Engineer: How does a binder cover exposed hydrophobic side chains when charged ones lie among them? That is the problem on sporulation and cell division protein SsgA from Pseudonocardiaceae.

The target sequence is: MSEQPGTVEVSVTVGLRGPLSGPVPVRTDLRYDPSDPYAVTATFHHGRGEVSWIFARDLLADGLLAATGDGDLHISPMVESDVVLLVLTTPEGAAVMEASAEELAEFLDLSYEQVPPGDEWAQVDFEDELAKLVLGS

The starting 79-residue minibinder is: SGEEEMALIERLLKELRALARDFIDKRSVSPKNADRIVALTEELRELFKDSGEEDVLSALHFWKRIILVFFNRPVIIGQ

Computed backbone of the complex, before any changes:
């Protein structure tokens, strides 16, 4: 067994909502890296490209329970459904992804096995990062 | 531009270190201070971008990302 926290990676399929159609399936990699302990990364693969959203693990966790987010990313559960909506709003419009609450919860649980909630601070040498804020010499 | 640029850099680093120290001590940051940290990291990155000072550039990137994530501001990469 490893005594150091490791990266969590799972693949899921989410639905990308279109304006006139039902959700289009998008292969998605969910990633948690203990060296960036407050963040999760969702990488969406569609077409020949990919786009990544990096956001707070706590936002994802809170969004599974109730509508949350006060910035560009909002996460909310759909009533009486296993579906969670992730809505990213930009000046060009909104991207709406439909994801399984169960799969997102499993990903979070795996991340919590590596770095429990409240233990994120210990994963980072904040003093070292502060010490680097100097002119070289 | 050497003496004036160096004085500017030292002033900005001092302010950033003070804000970062306060964040470390309190494990929190006000919205106003978060905005200031992000702005300072962006200005300093421009001043250092071709300097070869990899440790400070890495730290500037770190401080910007940790603060943005603390404020639930997503980072989008790719298209």
């Amino acid at each position: 067994m490893s005594e150091q926290p490791g990266t969590v990676e799972v693949s899921v399929t989410v639905g990308l909502r279109g304006p006139l159609s039902g959700p289009v399936p998008v292969r998605t990699d969910l990633r948690y890296d203990p060296s960036d302990p407050y963040a999760v990364t969702a990488t969406f693969h569609h077409g020949r490209g990919e786009v990544s959203w990096i956001f707070a693990r706590d936002l994802l966790a809170d969004g599974l329970l109730a509508a949350t987010g006060d910035g560009d990313l909002h996460i909310s559960p759909m009533v009486e459904s296993d579906v969670v909506l992730l809505v990213l709003t930009t000046p060009e419009g909104a991207a709406v992804m439909e994801a399984s609450a169960e799969e997102l919860a499993e990903f979070l649980d795996l991340s919590y096995e590596q770095v429990p909630p409240g233990d994120e601070w210990a994963q980072v040498d904040f003093e070292d990062e502060l010490a680097k804020l100097v002119l070289g010499s | 531009s050497g003496e004036e640029e160096m004085a500017l850099i030292e002033r900005l680093l001092k302010e950033l270190r003070a804000l970062a120290r306060d964040f470390i001590d309190k494990r929190s940051v006000s919205p106003k201070n978060a905005d200031r940290i992000v702005a300072l990291t962006e200005e300093l990155r421009e001043l250092f971008k071709d300097s070869g000072e990899e440790d400070v550039l890495s730290a500037l990137h770190f401080w910007k990302r940790i603060i943005l994530v603390f404020f639930n501001r997503p980072v989008i990469i790719g298209q």

Analyst: Every structure and outcome here is a prediction, with no measured affinity behind it. Swapped residues are the binder's, and the partners they touch are the target's.

Engineer: Leu60, in helix 3, rests against target Leu133. What does Leu60Lys do?

Analyst: It is predicted to destabilize the complex greatly. Lysine only grazes Leu133, and binder Arg17 loses its hold on that residue. A charge probably suits this hydrophobic spot poorly.

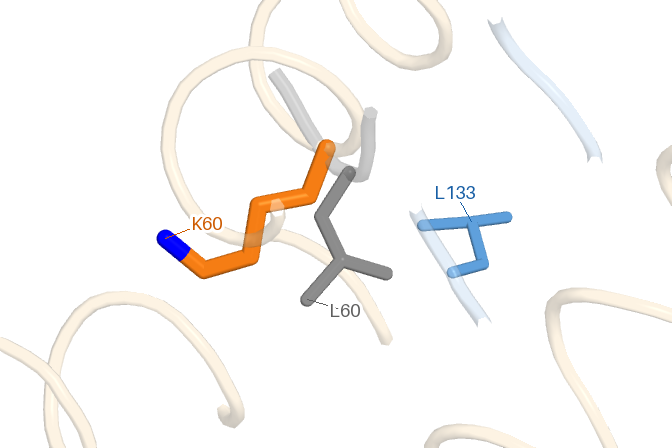
Leu60Lys beside target Leu133, with the old side chain gray, the new one orange and target residues blue. Each close-up shows one of several predicted models, with close polar atoms joined by dashes; the text counts only contacts that most of the models share.

Engineer: And Pro74Val? That loop proline touches target Asp72, Leu73 and Leu88.

Analyst: Predicted affinity increases, making this the best design so far. Valine keeps those partners and adds Trp53, perhaps filling the hydrophobic patch better.

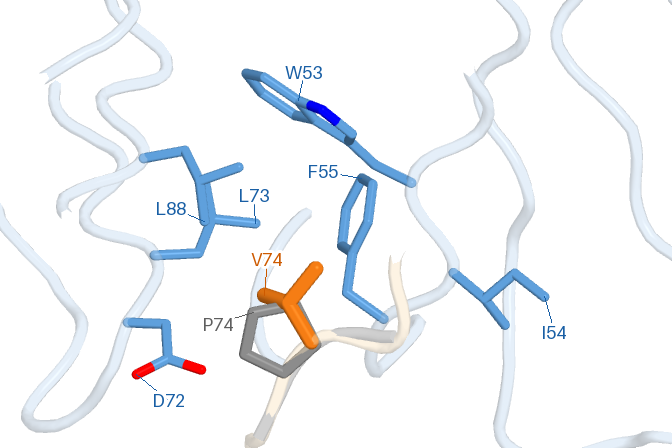
Pro74Val among target Trp53, Asp72, Leu73 and Leu88.

Engineer: Next come Ala59Arg, Trp63Phe and Val75Ile. Ala59 meets Lys132 and Leu133, Trp63 spans Phe126, Glu129, Leu130 and Leu133, and Val75 pairs with Ile54.

Analyst: A large predicted loss. Phe63 gives up Phe126, Leu130 and tryptophan's hydrogen bond to the Glu129 backbone. Arg59 forms a salt bridge with Glu129 but approaches positive Lys132, while Ile75 keeps its contacts. The smaller ring may be responsible, but no swap is isolated.

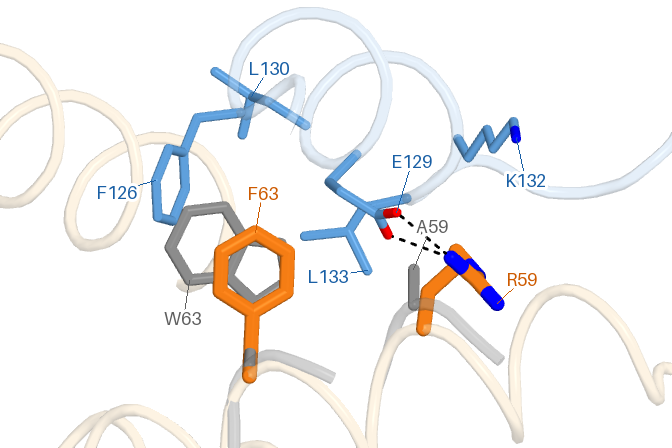
Trp63Phe and Ala59Arg with target Phe126, Glu129, Leu130, Lys132 and Leu133.

Engineer: What about Phe71Thr with Ile77Pro? Phe71 has no lasting partner, while Ile77 touches Ile54 and shares a backbone hydrogen bond with Ser52.

Analyst: The pair is predicted to stabilize the complex and carries forward. Thr71 brushes Asp70. Pro77 lies against Ser52 and Ile54 but cannot donate that hydrogen bond, and nearby binder residues lose contacts too. The contacts don't explain this gain.

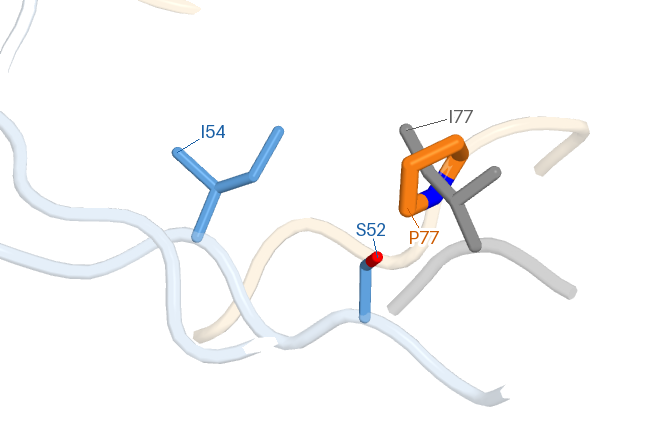
Ile77Pro beside target Ser52 and Ile54.

Engineer: In helix 3, Phe62 covers Val124, Phe126 and Glu129. How does Phe62Ile fare?

Analyst: Predicted affinity decreases. Isoleucine keeps only Glu129, apparently lacking the ring's reach toward the hydrophobic pair.

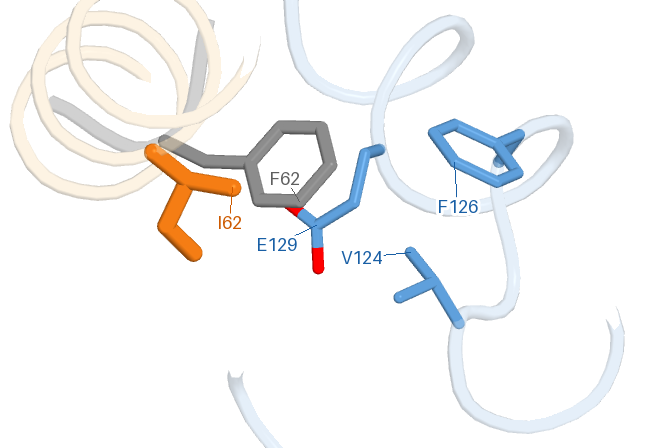
Phe62Ile with target Val124, Phe126 and Glu129.

Engineer: And Phe70Met, where the same helix meets Tyr38?

Analyst: Predicted affinity is essentially unchanged, so Phe70 stays. Methionine also reaches Tyr38, suggesting that a ring is optional.

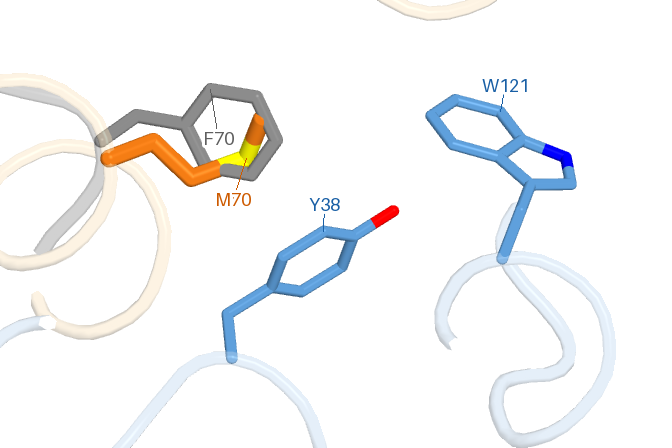
Phe70Met near target Tyr38 and Trp121.

Engineer: This round combines Phe62Trp, Val74Ser and Val75Arg. Phe62 has its same partners, Val74 occupies the Trp53 patch, and Val75 pairs with Ile54.

Analyst: Predicted affinity decreases sharply. Trp62 preserves the ring's contacts, but neither Ser74 nor Arg75 holds the target steadily. The polar replacements probably release the loop from its hydrophobic seat.

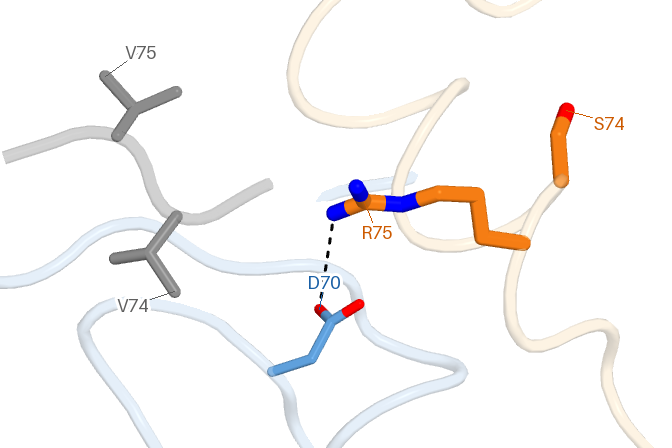
Val74Ser and Val75Arg with target Asp70, the old binder overlaid on the new pose.

Engineer: What of Arg27Val, Glu53Leu and Phe62Met? Loop residues Arg27 and Glu53 touch Trp121 and graze Gly136, respectively, while Phe62 covers the Phe126 patch.

Analyst: A predicted loss. The loop contacts persist, but Met62 misses Val124 and Phe126. The resemblance to isoleucine makes that swap the likeliest cause.

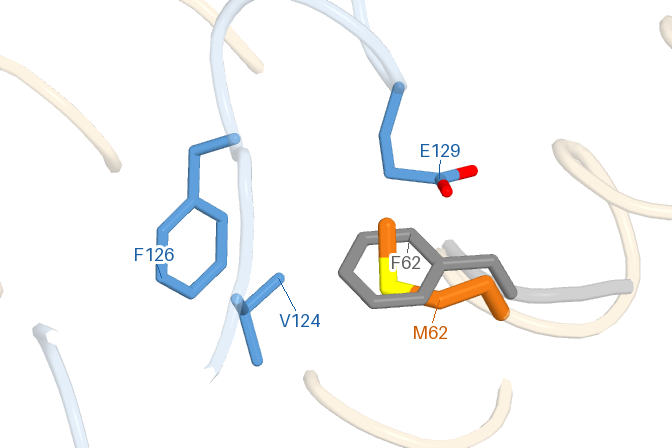
Phe62Met with target Val124, Phe126 and Glu129.

Engineer: Suppose Leu16Ser, where helix 1 meets Leu133, accompanies Phe62Asp at that patch.

Analyst: They are predicted to destabilize the complex severely. No reliable bound arrangement emerges, so new contacts are unknown. Removing two hydrophobic side chains and putting an acid near target Glu129 could both hurt.

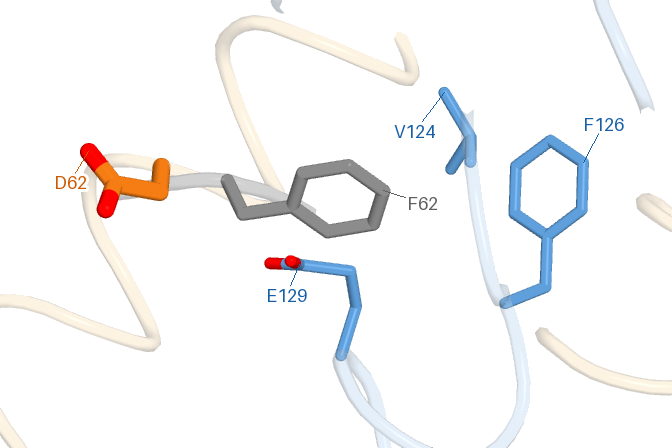
Phe62Asp with target Val124, Phe126 and Glu129.

Engineer: How about Arg27Met, Phe62His and Arg65Tyr? These alter the Trp121 contact, the ring on Val124 and Phe126, and a salt bridge to Asp36.

Analyst: The predicted loss is large. Met27 shifts to Phe126, His62 hydrogen-bonds to Glu129 but leaves the hydrophobic pair, and Tyr65 touches Asp36 and Ile54 without a salt bridge. Lost packing and charge pairing may both contribute.

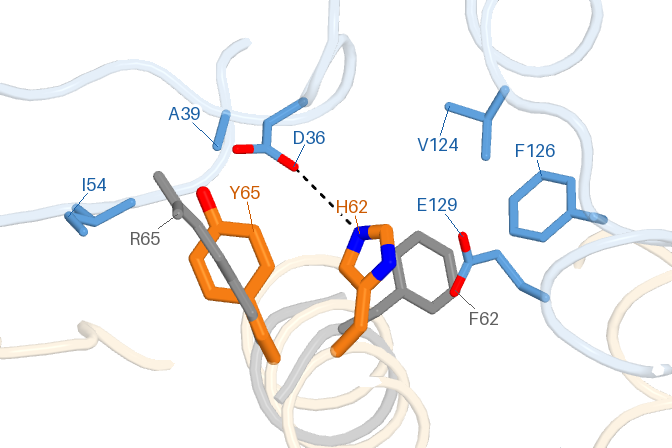
Phe62His and Arg65Tyr with target Asp36, Ile54, Val124, Phe126 and Glu129.

Engineer: In helix 3, Ile66 touches Tyr38 and Phe126, and Val69 touches Tyr38, Ala39 and Ala56. What follows Ile66Val with Val69Ala?

Analyst: A steep decrease in predicted affinity. Val66 keeps both partners, but Ala69 retains only Tyr38. Trimming both side chains plausibly leaves the interface underfilled.

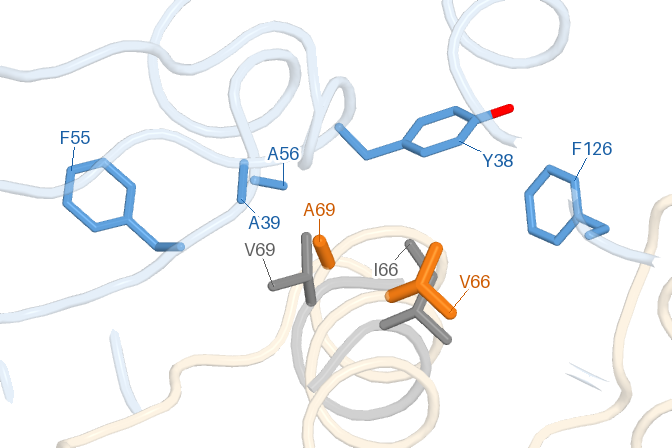
Val69Ala and Ile66Val with target Tyr38, Ala39, Ala56 and Phe126.

Engineer: And Val69Ile with Phe70Lys, both at positions touching Tyr38?

Analyst: Predicted affinity holds about level, and neither is kept. Ile69 adds Ile54 and Phe55, and Lys70 still meets Tyr38, presumably through its carbon chain. Both may be tolerated, or their effects may cancel.

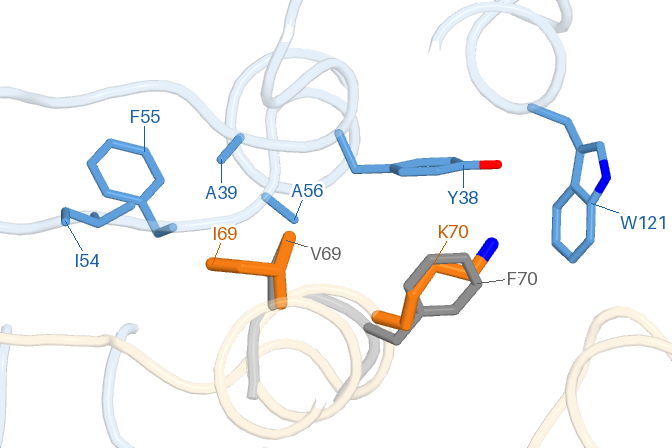
Val69Ile and Phe70Lys with target Tyr38, Ala39, Ile54, Phe55 and Ala56.

Engineer: Next are Arg65Lys, Asn72Tyr and Val75Ala. Arg65 pairs with Asp36, loop residue Asn72 touches Leu59 and hydrogen-bonds to Asp70, and Val75 lies on Ile54.

Analyst: A predicted gain, giving a new best design so far. Lys65 keeps the salt bridge and adds Ile54. Tyr72 spreads over Ala56, Asp58, Leu59 and Thr68 and hydrogen-bonds to Asp62, while Ala75 retains just its backbone bond. Broader coverage may help, but the credit belongs to the set.

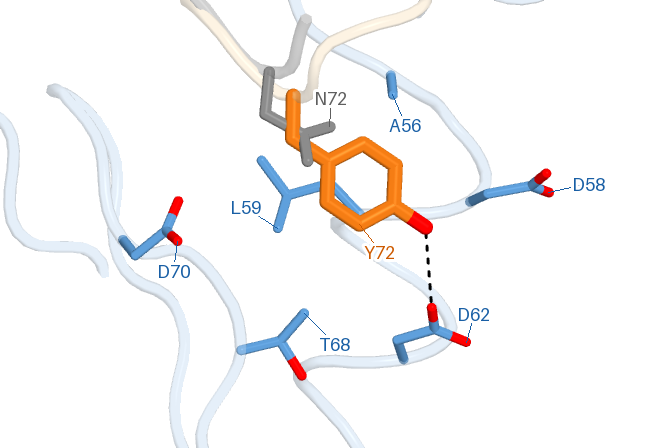
Asn72Tyr among target Ala56, Asp58, Leu59, Asp62, Thr68 and Asp70.

Engineer: What about Arg17Val with Arg27Trp? In helix 1, Arg17 touches Leu130 and Leu133 and hydrogen-bonds to the latter's backbone. Arg27 meets Trp121.

Analyst: They are predicted to destabilize the complex. Trp27 adds Phe126, but Val17 loses Leu130 and the hydrogen bond, and the start of helix 1 leaves target Leu135. Arginine's reach may matter at 17.

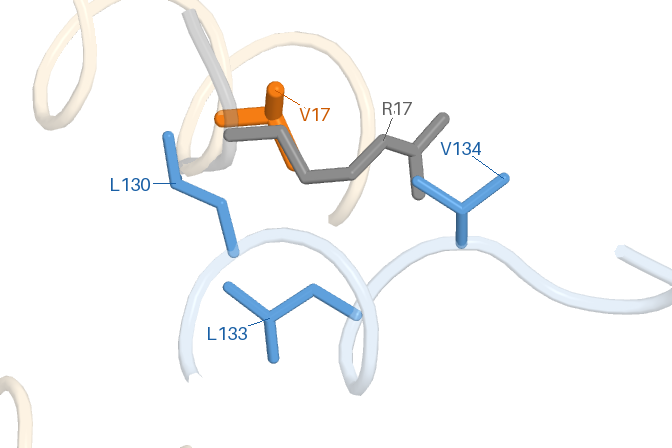
Arg17Val beside target Leu130, Leu133 and Val134.

Engineer: Consider Arg21Asp, Phe48Leu and Tyr72Phe. Arg21 pairs with Glu127 and touches Leu130, Phe48 in helix 2 meets Leu135, and Tyr72 bonds to Asp62.

Analyst: There is little predicted change, and none is kept. Asp21 faces like-charged Glu127, Leu48 still meets Leu135, and Phe72 keeps its packing without the hydrogen bond. Those polar links may contribute little.

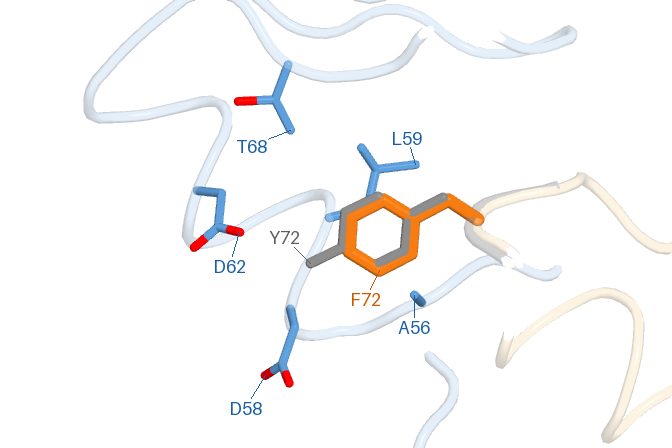
Tyr72Phe among target Ala56, Asp58, Leu59, Asp62 and Thr68.

Engineer: And Leu16Met, Phe62Lys and Ala75Val? The old residues contact Leu133, the Phe126 patch and the Ile54 backbone, respectively.

Analyst: Predicted affinity decreases. Met16 keeps Leu133, and Val75 adds packing against Ile54. Lys62 makes a salt bridge with Glu129, which apparently cannot repay the loss of Val124 and Phe126.

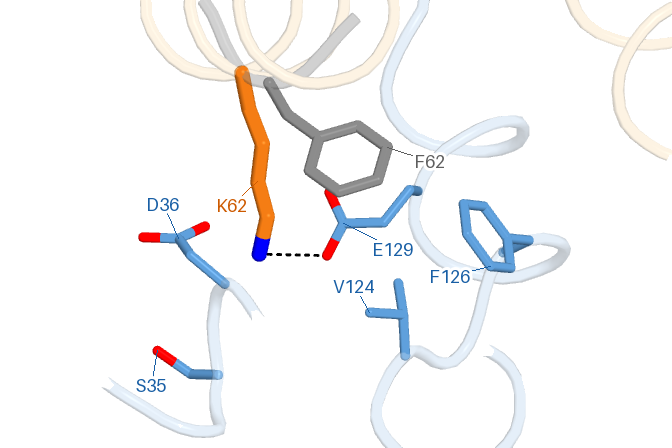
Phe62Lys with target Val124, Phe126 and Glu129.

Engineer: What do Arg21Val and Phe48Tyr do, at the Glu127 salt bridge and the Leu135 contact?

Analyst: Predicted affinity stays about the same, so neither carries forward. Val21 keeps only Leu130, and Tyr48 hydrogen-bonds to the backbone of Val134 and Leu135. Again the salt bridge looks dispensable.

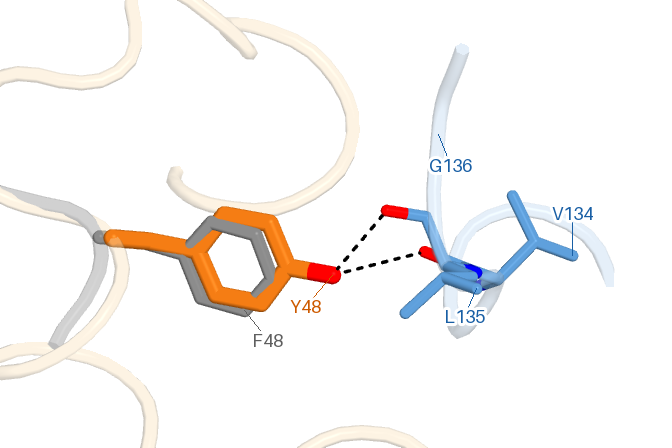
Phe48Tyr beside target Val134, Leu135 and Gly136.

Engineer: And Ala39Ser with Tyr72Asn? Binder Ala39, in helix 2, has no steady partner, while Tyr72 covers the surface around Leu59.

Analyst: The prediction is neutral, and the best design so far stands. Ser39 makes no lasting contact, and Asn72 returns to Leu59 and Asp70. That casts doubt on tyrosine alone explaining the earlier gain.

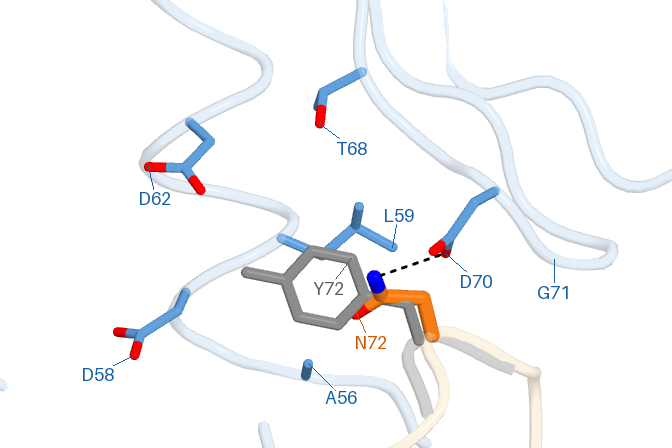
Tyr72Asn among target Leu59, Asp62, Thr68 and Asp70.

Engineer: Which design ranks highest overall?

Analyst: The one carrying Arg65Lys, Phe71Thr, Asn72Tyr, Pro74Val, Val75Ala and Ile77Pro, with a confidently modelled interface and a large predicted gain over the start.

Its sequence is: SGEEEMALIERLLKELRALARDFIDKRSVSPKNADRIVALTEELRELFKDSGEEDVLSALHFWKKIILVFTYRVAIPGQ

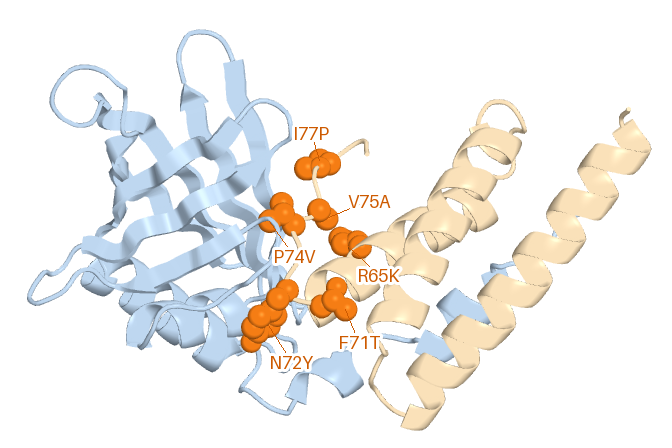
The final complex, with the target pale blue, the binder pale orange and side chains that differ from the start as orange spheres.

Engineer: So what does this target want from a binder?

Analyst: The predictions favor hydrophobic coverage. Single swaps support binder Leu60 against target Leu133, Phe62 reaching Val124 and Phe126, and Val74 on the Trp53 patch. Combined swaps suggest, less firmly, keeping binder Trp63 and Arg17, a hydrophobic residue at 16, enough bulk at 66 and 69, a positive charge at 65 facing Asp36, and backbone pairing between 75 and Ile54. Binder positions 21, 48, 70 and 72 appear more permissive.

The predictions disfavor lysine at 60, polar replacements at 74 and 75 together, and trading the reach of Phe62 for a polar bond to target Glu129.